# A nanobody against tetracycline repressor protein class H

A glutamate at the end of a helix stood out in this site on tetracycline repressor protein class H, because three arginines of the starting nanobody converged on it. All structures here were predicted, and each verdict on binding was computed from the modelled interface rather than measured.

Target sequence: MPESAPRVPESAPRRRSRASAGLPPITADKIVDAAVDLTAEHGLDGWSIRQIATRLDVWPGVVAHHVGDREAVVMAVTDRIVGRIPVPGADVPWRDWFRQLMFEGRAVLKEYPGVARRLVVVGPNVPSALATIDAGIRVLQAAGFGSRATEIYRYLLNSAFMLVAVEDDRGSFFPSARADMGRTMAAFAQDKDRPGLAAAGEQALSRSKDTAEQDLAFFRLTVERSLDGAEALLKG

Starting nanobody: QLQLVESGGGLVQAGGSMRLSCAASGSIKAFLVGWHRQAPGKQRELVAAIRLSKTTYDDSVKGRFTISRDNTKNTVYLQMNSLKVEDTAVYYCARGERRNSKPDYWGQGTQVTVSS

In silico complex, binder last:
Amino acid sequence: MPESAPRVPESAPRRRSRASAGLPPITADKIVDAAVDLTAEHGLDGWSIRQIATRLDVWPGVVAHHVGDREAVVMAVTDRIVGRIPVPGADVPWRDWFRQLMFEGRAVLKEYPGVARRLVVVGPNVPSALATIDAGIRVLQAAGFGSRATEIYRYLLNSAFMLVAVEDDRGSFFPSARADMGRTMAAFAQDKDRPGLAAAGEQALSRSKDTAEQDLAFFRLTVERSLDGAEALLKG
Amino acid sequence: QLQLVESGGGLVQAGGSMRLSCAASGSIKAFLVGWHRQAPGKQRELVAAIRLSKTTYDDSVKGRFTISRDNTKNTVYLQMNSLKVEDTAVYYCARGERRNSKPDYWGQGTQVTVSS
């Protein structure tokens, strides 16, 4: 027999309950908290329902009961993390509004590898994103983008968060790739027959080894150029 | 090449205050910068961190410690108030990409000793 469980009533087994051990009942909020912590530690795709249950000292069925399957937990985690991104005020001009959102978004999303990829690939289909989406589209409408406001919102946010997703994947799955590519390109620094490879090789030899600074610099470049590109549509 | 240099440590009575500084040789504005501490015989632990507008604190120091940044001086501070004997440790400044990842750069540390 069973068990239990205990907690919301259901048919029962045998295992010592959290109440009999003096522990508070598990809640959906506690389950999502644990999953957020595991996401910070291992990335969004790096944990299992069993790992959440183990962290909380409960059966996996308890997780399913309170939250649902892995996808339901992923949506709840994503919702919680997106909700931590500061949203600029409605009176902030559109360029600054999106610059602030993109940099603050990166700062939050960098703590939780894999969430940026989910936002780009699956979309921001969580409750915490809805007010931000509405506010951003309205800021663009007020700036004169008209019927293109939704398209431009998606362009700006995906351009920025795609880079965060790439940074996450490189760190999680390909930690030597940048160094390997740098060594490959450096071999061409003196190639007289292929001056483009020679330029790439010279860049590889001369660039800073601070990969975090490289990533931030490229993110900044992308943010500012995407804002410039969007602005060009107002003129034309 | 980024260098981090801590200063401001020393001896202080319990209940007292102390301010640590971490001077960076380059810009730290958009990076995660944290203060870690290591008490004798214990593991190094993250105490406080700052990136852009966001600060975070370990529960043991919440309300007593404040992390802040001066971007014109490329310096991060840790204001420590209501100090306790258990705050005694070597305090290290570190730069990283995430709180749960190994920092890219470490300072050499500054000793803080809280006497009863």

Numbering ran sequentially along each chain, without an antibody scheme. The glutamate, target E111, met binder R51 from CDR2 and R98 and R99 from CDR3, while CDR1 rested on the helix bearing target L216. Each step applied one or more swaps to the best design so far.

## CDR2 and CDR3 around target E104, E111 and D210

Step 1 made R99→Y in CDR3, where the arginine's backbone hydrogen-bonded to target E111. Predicted binding was reduced, and the variant could not be placed reliably. A backbone bond needs no particular side chain, so the cost may have come from altered loop shape or lost positive charge near the glutamate.

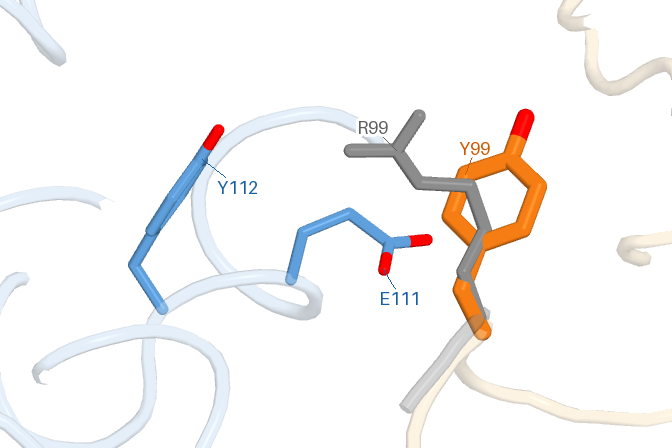
Binder R99→Y beside target E111 and Y112, with the old side chain gray, the new one orange and target residues blue. The close-ups each come from a single predicted structure, whose polar contacts are dashed; the text follows the consensus of the predictions, so the two can differ.

In step 2, L52→F enlarged a CDR2 leucine that grazed target F103, E104 and A107. The calculation strongly disfavored it and gave no dependable structure. A rigid ring may have been too bulky against this helix.

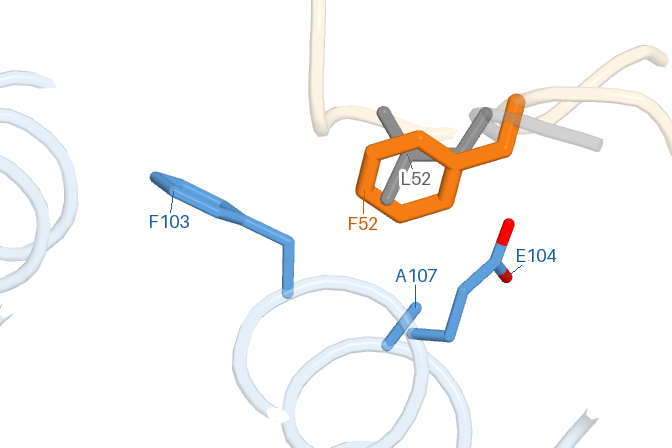
Binder L52→F with target F103, E104 and A107.

Step 3, Y105→N, replaced a CDR3 tyrosine lying against target D210. The variant was less likely to bind, by the model, and its placement was uncertain. Asparagine probably lacked the reach to cover the same surface.

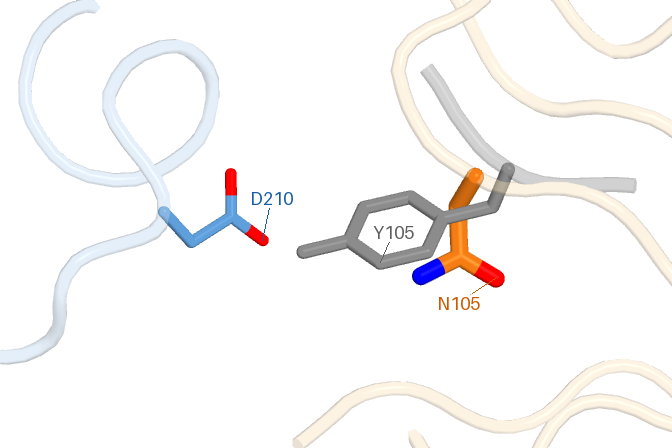
Binder Y105→N beside target D210.

Step 4 combined L32→V + S53→D + R95→G, one swap in each CDR. Binder L32 and S53 had brushed target E111 and E104, respectively, and R95 had formed a salt bridge with target D210. Predicted binding fell sharply, leaving no trustworthy complex. Removing a positive charge and adding a negative one plausibly suited this acidic site poorly, but no single swap could be blamed.

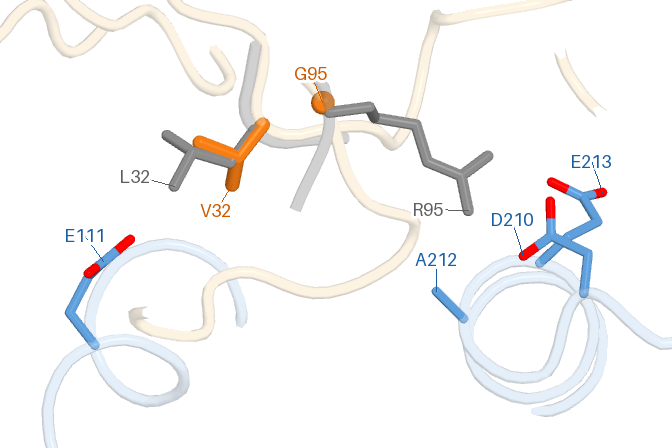
Binder R95→G and L32→V, overlaid on the earlier pose, with target E111, D210, A212 and E213.

Step 5 changed only the serine at the edge of target E104, through S53→R. This was heavily disfavored, and the model settled on no clear arrangement. Arginine beside glutamate looks attractive, so the contacts did not explain the result; perhaps only a small side chain fitted.

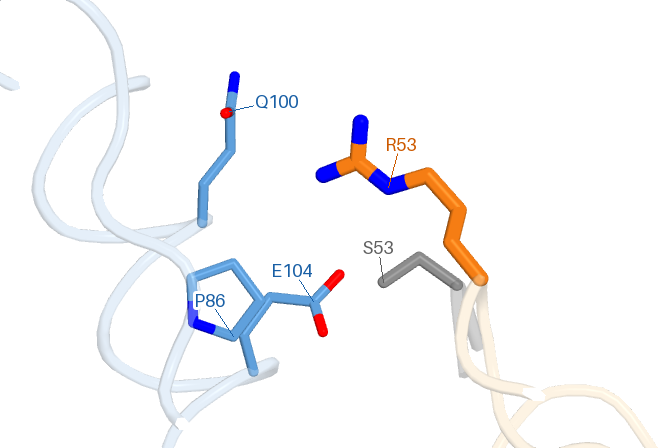
Binder S53→R, overlaid on the earlier pose, near target P86, Q100 and E104.

## CDR1 on the target's L216 helix

Step 6, F31→I, altered the binder ring that lay across target A212, E213 and L216. The swap was predicted to destabilize the complex severely, and no new contacts could be trusted. Isoleucine is also hydrophobic, but its shorter, branched shape probably could not replace a flat face.

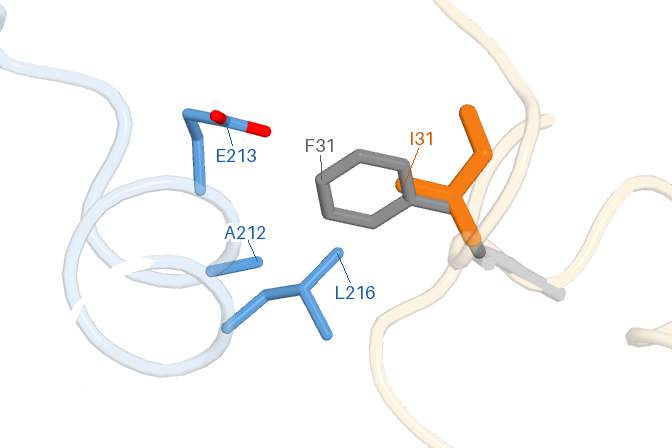
Binder F31→I, overlaid on the earlier pose, with target A212, E213 and L216.

In step 7, F31→Y added a hydroxyl to the ring touching those same three residues. Binding became far less likely by the model, which found no convincing placement. The extra polar group may have lacked room or a partner. The starting nanobody remained the best design so far.

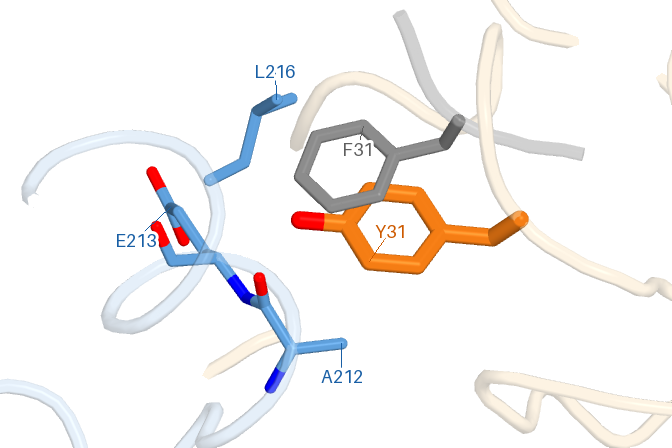
Binder F31→Y against target A212, E213 and L216.

## CDR3 near target A40

Step 8 introduced N100→F at a binder asparagine resting on target A40. Predicted binding improved greatly, and this became the best design so far. The ring covered both target A40 and E41, while binder Y105 gained a hydrogen bond to target D210. Broader packing, perhaps with a small shift of the loop, was the likely reason.

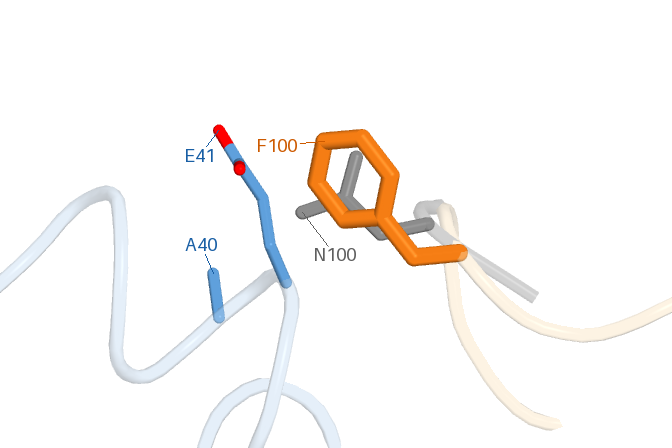
Binder N100→F with target A40 and E41.

Step 9 added R98→Y to that design. The arginine had hydrogen-bonded to the backbone of target A40 and leaned on target E111 and P113. The calculation strongly disfavored the swap and left the complex ill defined. A stiff ring probably could not follow the path of the long, flexible arginine.

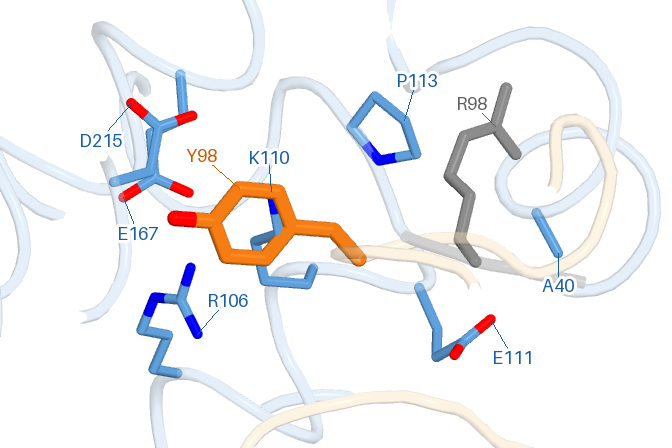
Binder R98→Y, overlaid on the earlier pose, among target residues including A40, K110, E111 and P113.

## The flanks of the site and the target's A107 helix

Step 10 made A30→D + T56→Y + F100→N, which included restoring the original asparagine. Binder A30 had touched target L216, T56 had no steady partner, and F100 had covered target A40 and E41. The combination was predicted to stabilize the complex, and all three swaps were carried forward.

Binder D30 formed a salt bridge with target R220 and lay against F103 and L216, whereas binder Y56 made no lasting contact. The restored N100 touched target A40 and E41 and hydrogen-bonded to the A40 backbone. Elsewhere, binder K54 reached target R84, and binder R99 gained a salt bridge to E111. The charge pair with R220 was a plausible source of the gain, although no variant isolated it.

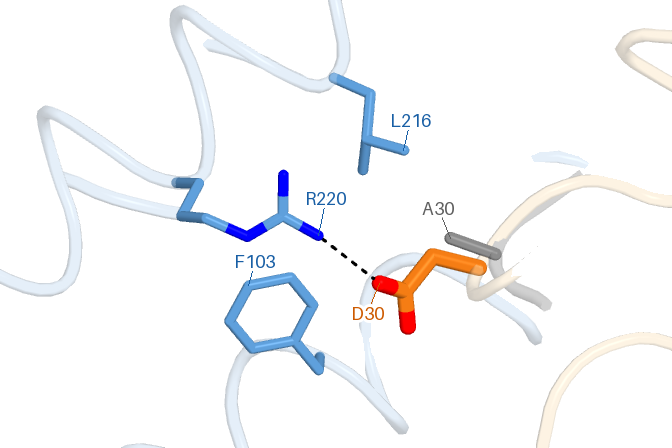
Binder A30→D with target F103, L216 and R220.

Step 11 tried L52→F in this background, where the leucine now sat firmly on target F103, E104 and A107. Predicted binding was greatly reduced. The ring kept the first two contacts but lost A107, suggesting that leucine fitted beside the small alanine in a way phenylalanine could not.

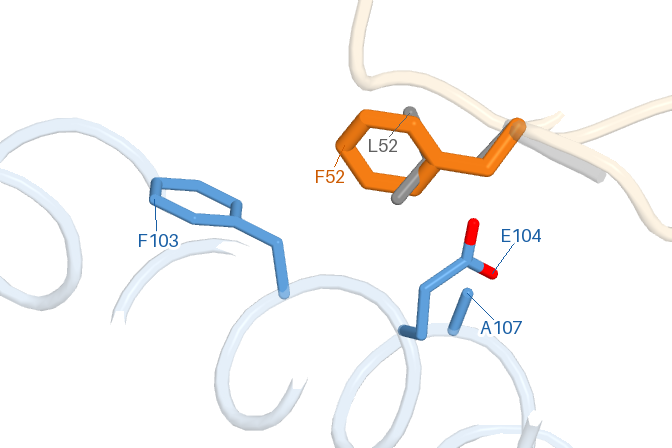
Binder L52→F beside target F103, E104 and A107.

In step 12, K54→M replaced a CDR2 lysine that touched target R84, P86 and V108 and hydrogen-bonded to the R84 backbone. The calculation favored it, making it the best design so far. Methionine lay along target A107, V108 and E111. Binder R51 gained contact with target K110 and the binder S53 backbone bonded to target E104, although binder R98 lost its contact with E111. An uncharged, flexible chain probably suited the nonpolar patch, and it also removed a positive charge from the neighborhood of target R84.

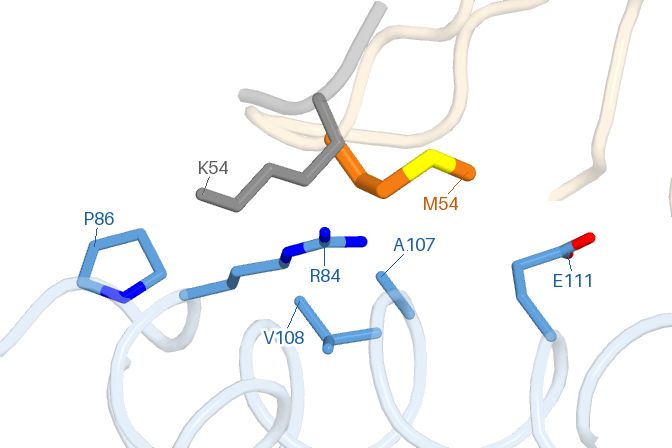
Binder K54→M with target R84, P86, A107, V108 and E111.

## Contacts with target F103 to P113 and D210 to L216

Step 13 applied Y105→N to a tyrosine that now both pressed against target D210 and hydrogen-bonded to it. By the model, the variant was less likely to bind. Asparagine held no steady contact, and binder R51 came near the like-charged target R106. As in step 3, the shorter side chain apparently could not span the gap.

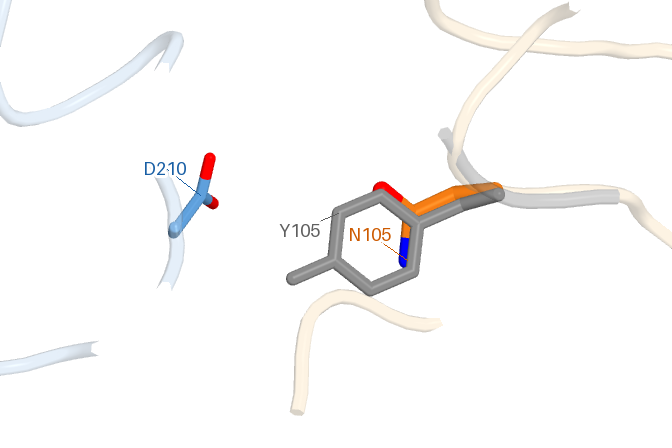
Binder Y105→N near target D210.

Step 14 made L52→F with binder M54 in place and the leucine still on target F103, E104 and A107. It was predicted to destabilize the complex markedly. Contact with A107 vanished again, as did the bond from the binder S53 backbone to target E104, though binder R98 regained E111. The same outcome in three backgrounds pointed to a mismatch of shape.

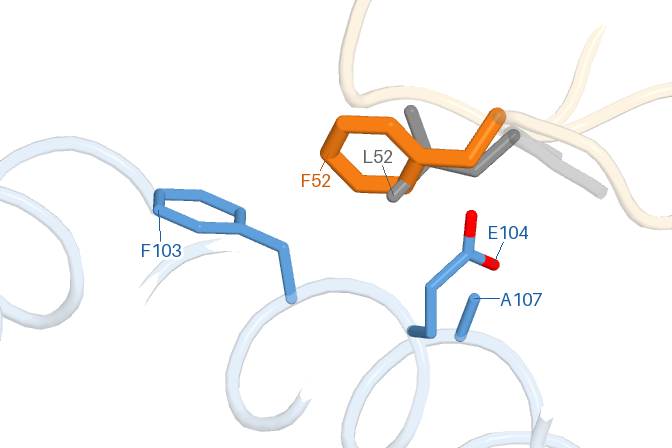
Binder L52→F against target F103, E104 and A107.

Step 15 returned to R98→Y, with the arginine now lying on target K110 and P113, close to the lysine's positive charge. Predicted binding dropped steeply, and no reliable arrangement emerged. Any relief of repulsion seemed to be outweighed by the ring's poor fit.

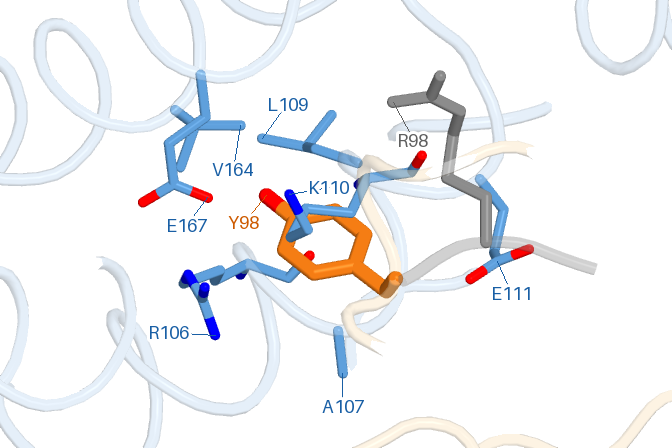
Binder R98→Y, overlaid on the earlier pose, among target residues including R106, K110, E111 and E167.

In step 16, R95→H changed the binder's salt-bridge partner for target D210. The swap was strongly disfavored by the calculation, with the nanobody's position unresolved. Histidine is shorter and mostly neutral, so it probably could not keep the bridge, a limitation shared by glycine in step 4.

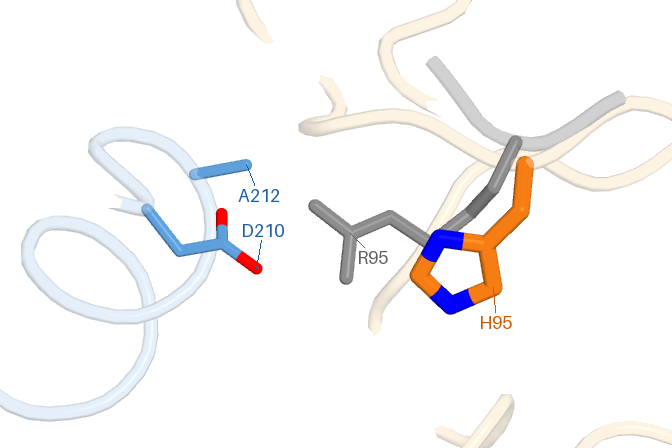
Binder R95→H, overlaid on the earlier pose, with target D210 and A212.

Step 17, F31→M, put a flexible chain in place of the ring on target A212, E213 and L216. The model judged binding much less likely and offered no firm placement. Together with isoleucine and tyrosine, this suggested a need for a side chain both flat and nonpolar.

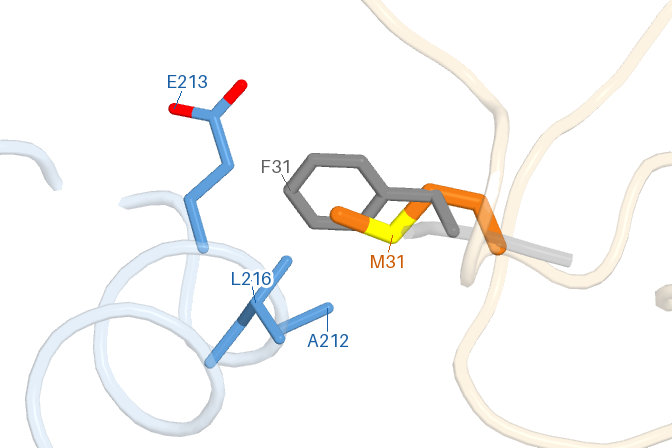
Binder F31→M with target A212, E213 and L216.

## The whole interface

The best design overall came from step 12. It differed from the start by A30→D + K54→M + T56→Y, with greatly improved predicted binding and a confidently modelled interface.

Final nanobody: QLQLVESGGGLVQAGGSMRLSCAASGSIKDFLVGWHRQAPGKQRELVAAIRLSMTYYDDSVKGRFTISRDNTKNTVYLQMNSLKVEDTAVYYCARGERRNSKPDYWGQGTQVTVSS

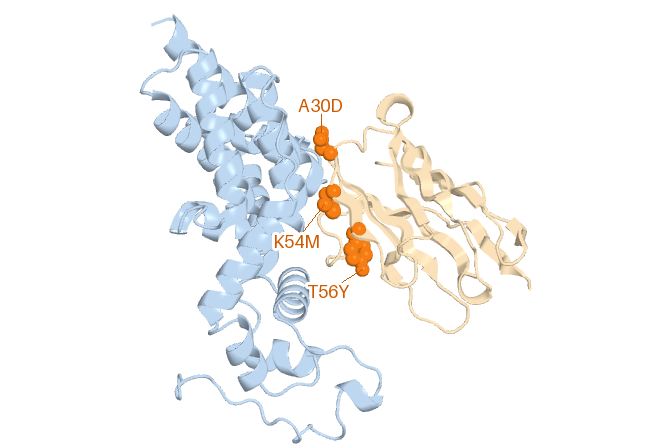
The final complex, with the target pale blue, the binder pale orange and side chains that differ from the start as orange spheres.

The predictions favored a binder that paired charges with the target: binder R51 and R99 with E111, R95 with D210, E97 with K110, and D30 with R220. Like charges persisted, with binder E97 near target E167 and D215 and binder D104 near target D210, but neither binder position was varied.

Around these pairs, the calculation preferred particular shapes in the binder: phenylalanine at 31, leucine at 52, a small serine at 53, methionine over lysine at 54, flexible arginine at 98, and a tyrosine at 105 long enough to reach target D210. Phenylalanine at binder position 100 was strongly favored alone, but was never combined with D30 and Y56.

By the same predictions, the changes to avoid were the aromatic swaps at binder positions 52, 98 and 99, arginine at 53, shorter side chains at 95 and 105, and even conservative replacements of F31.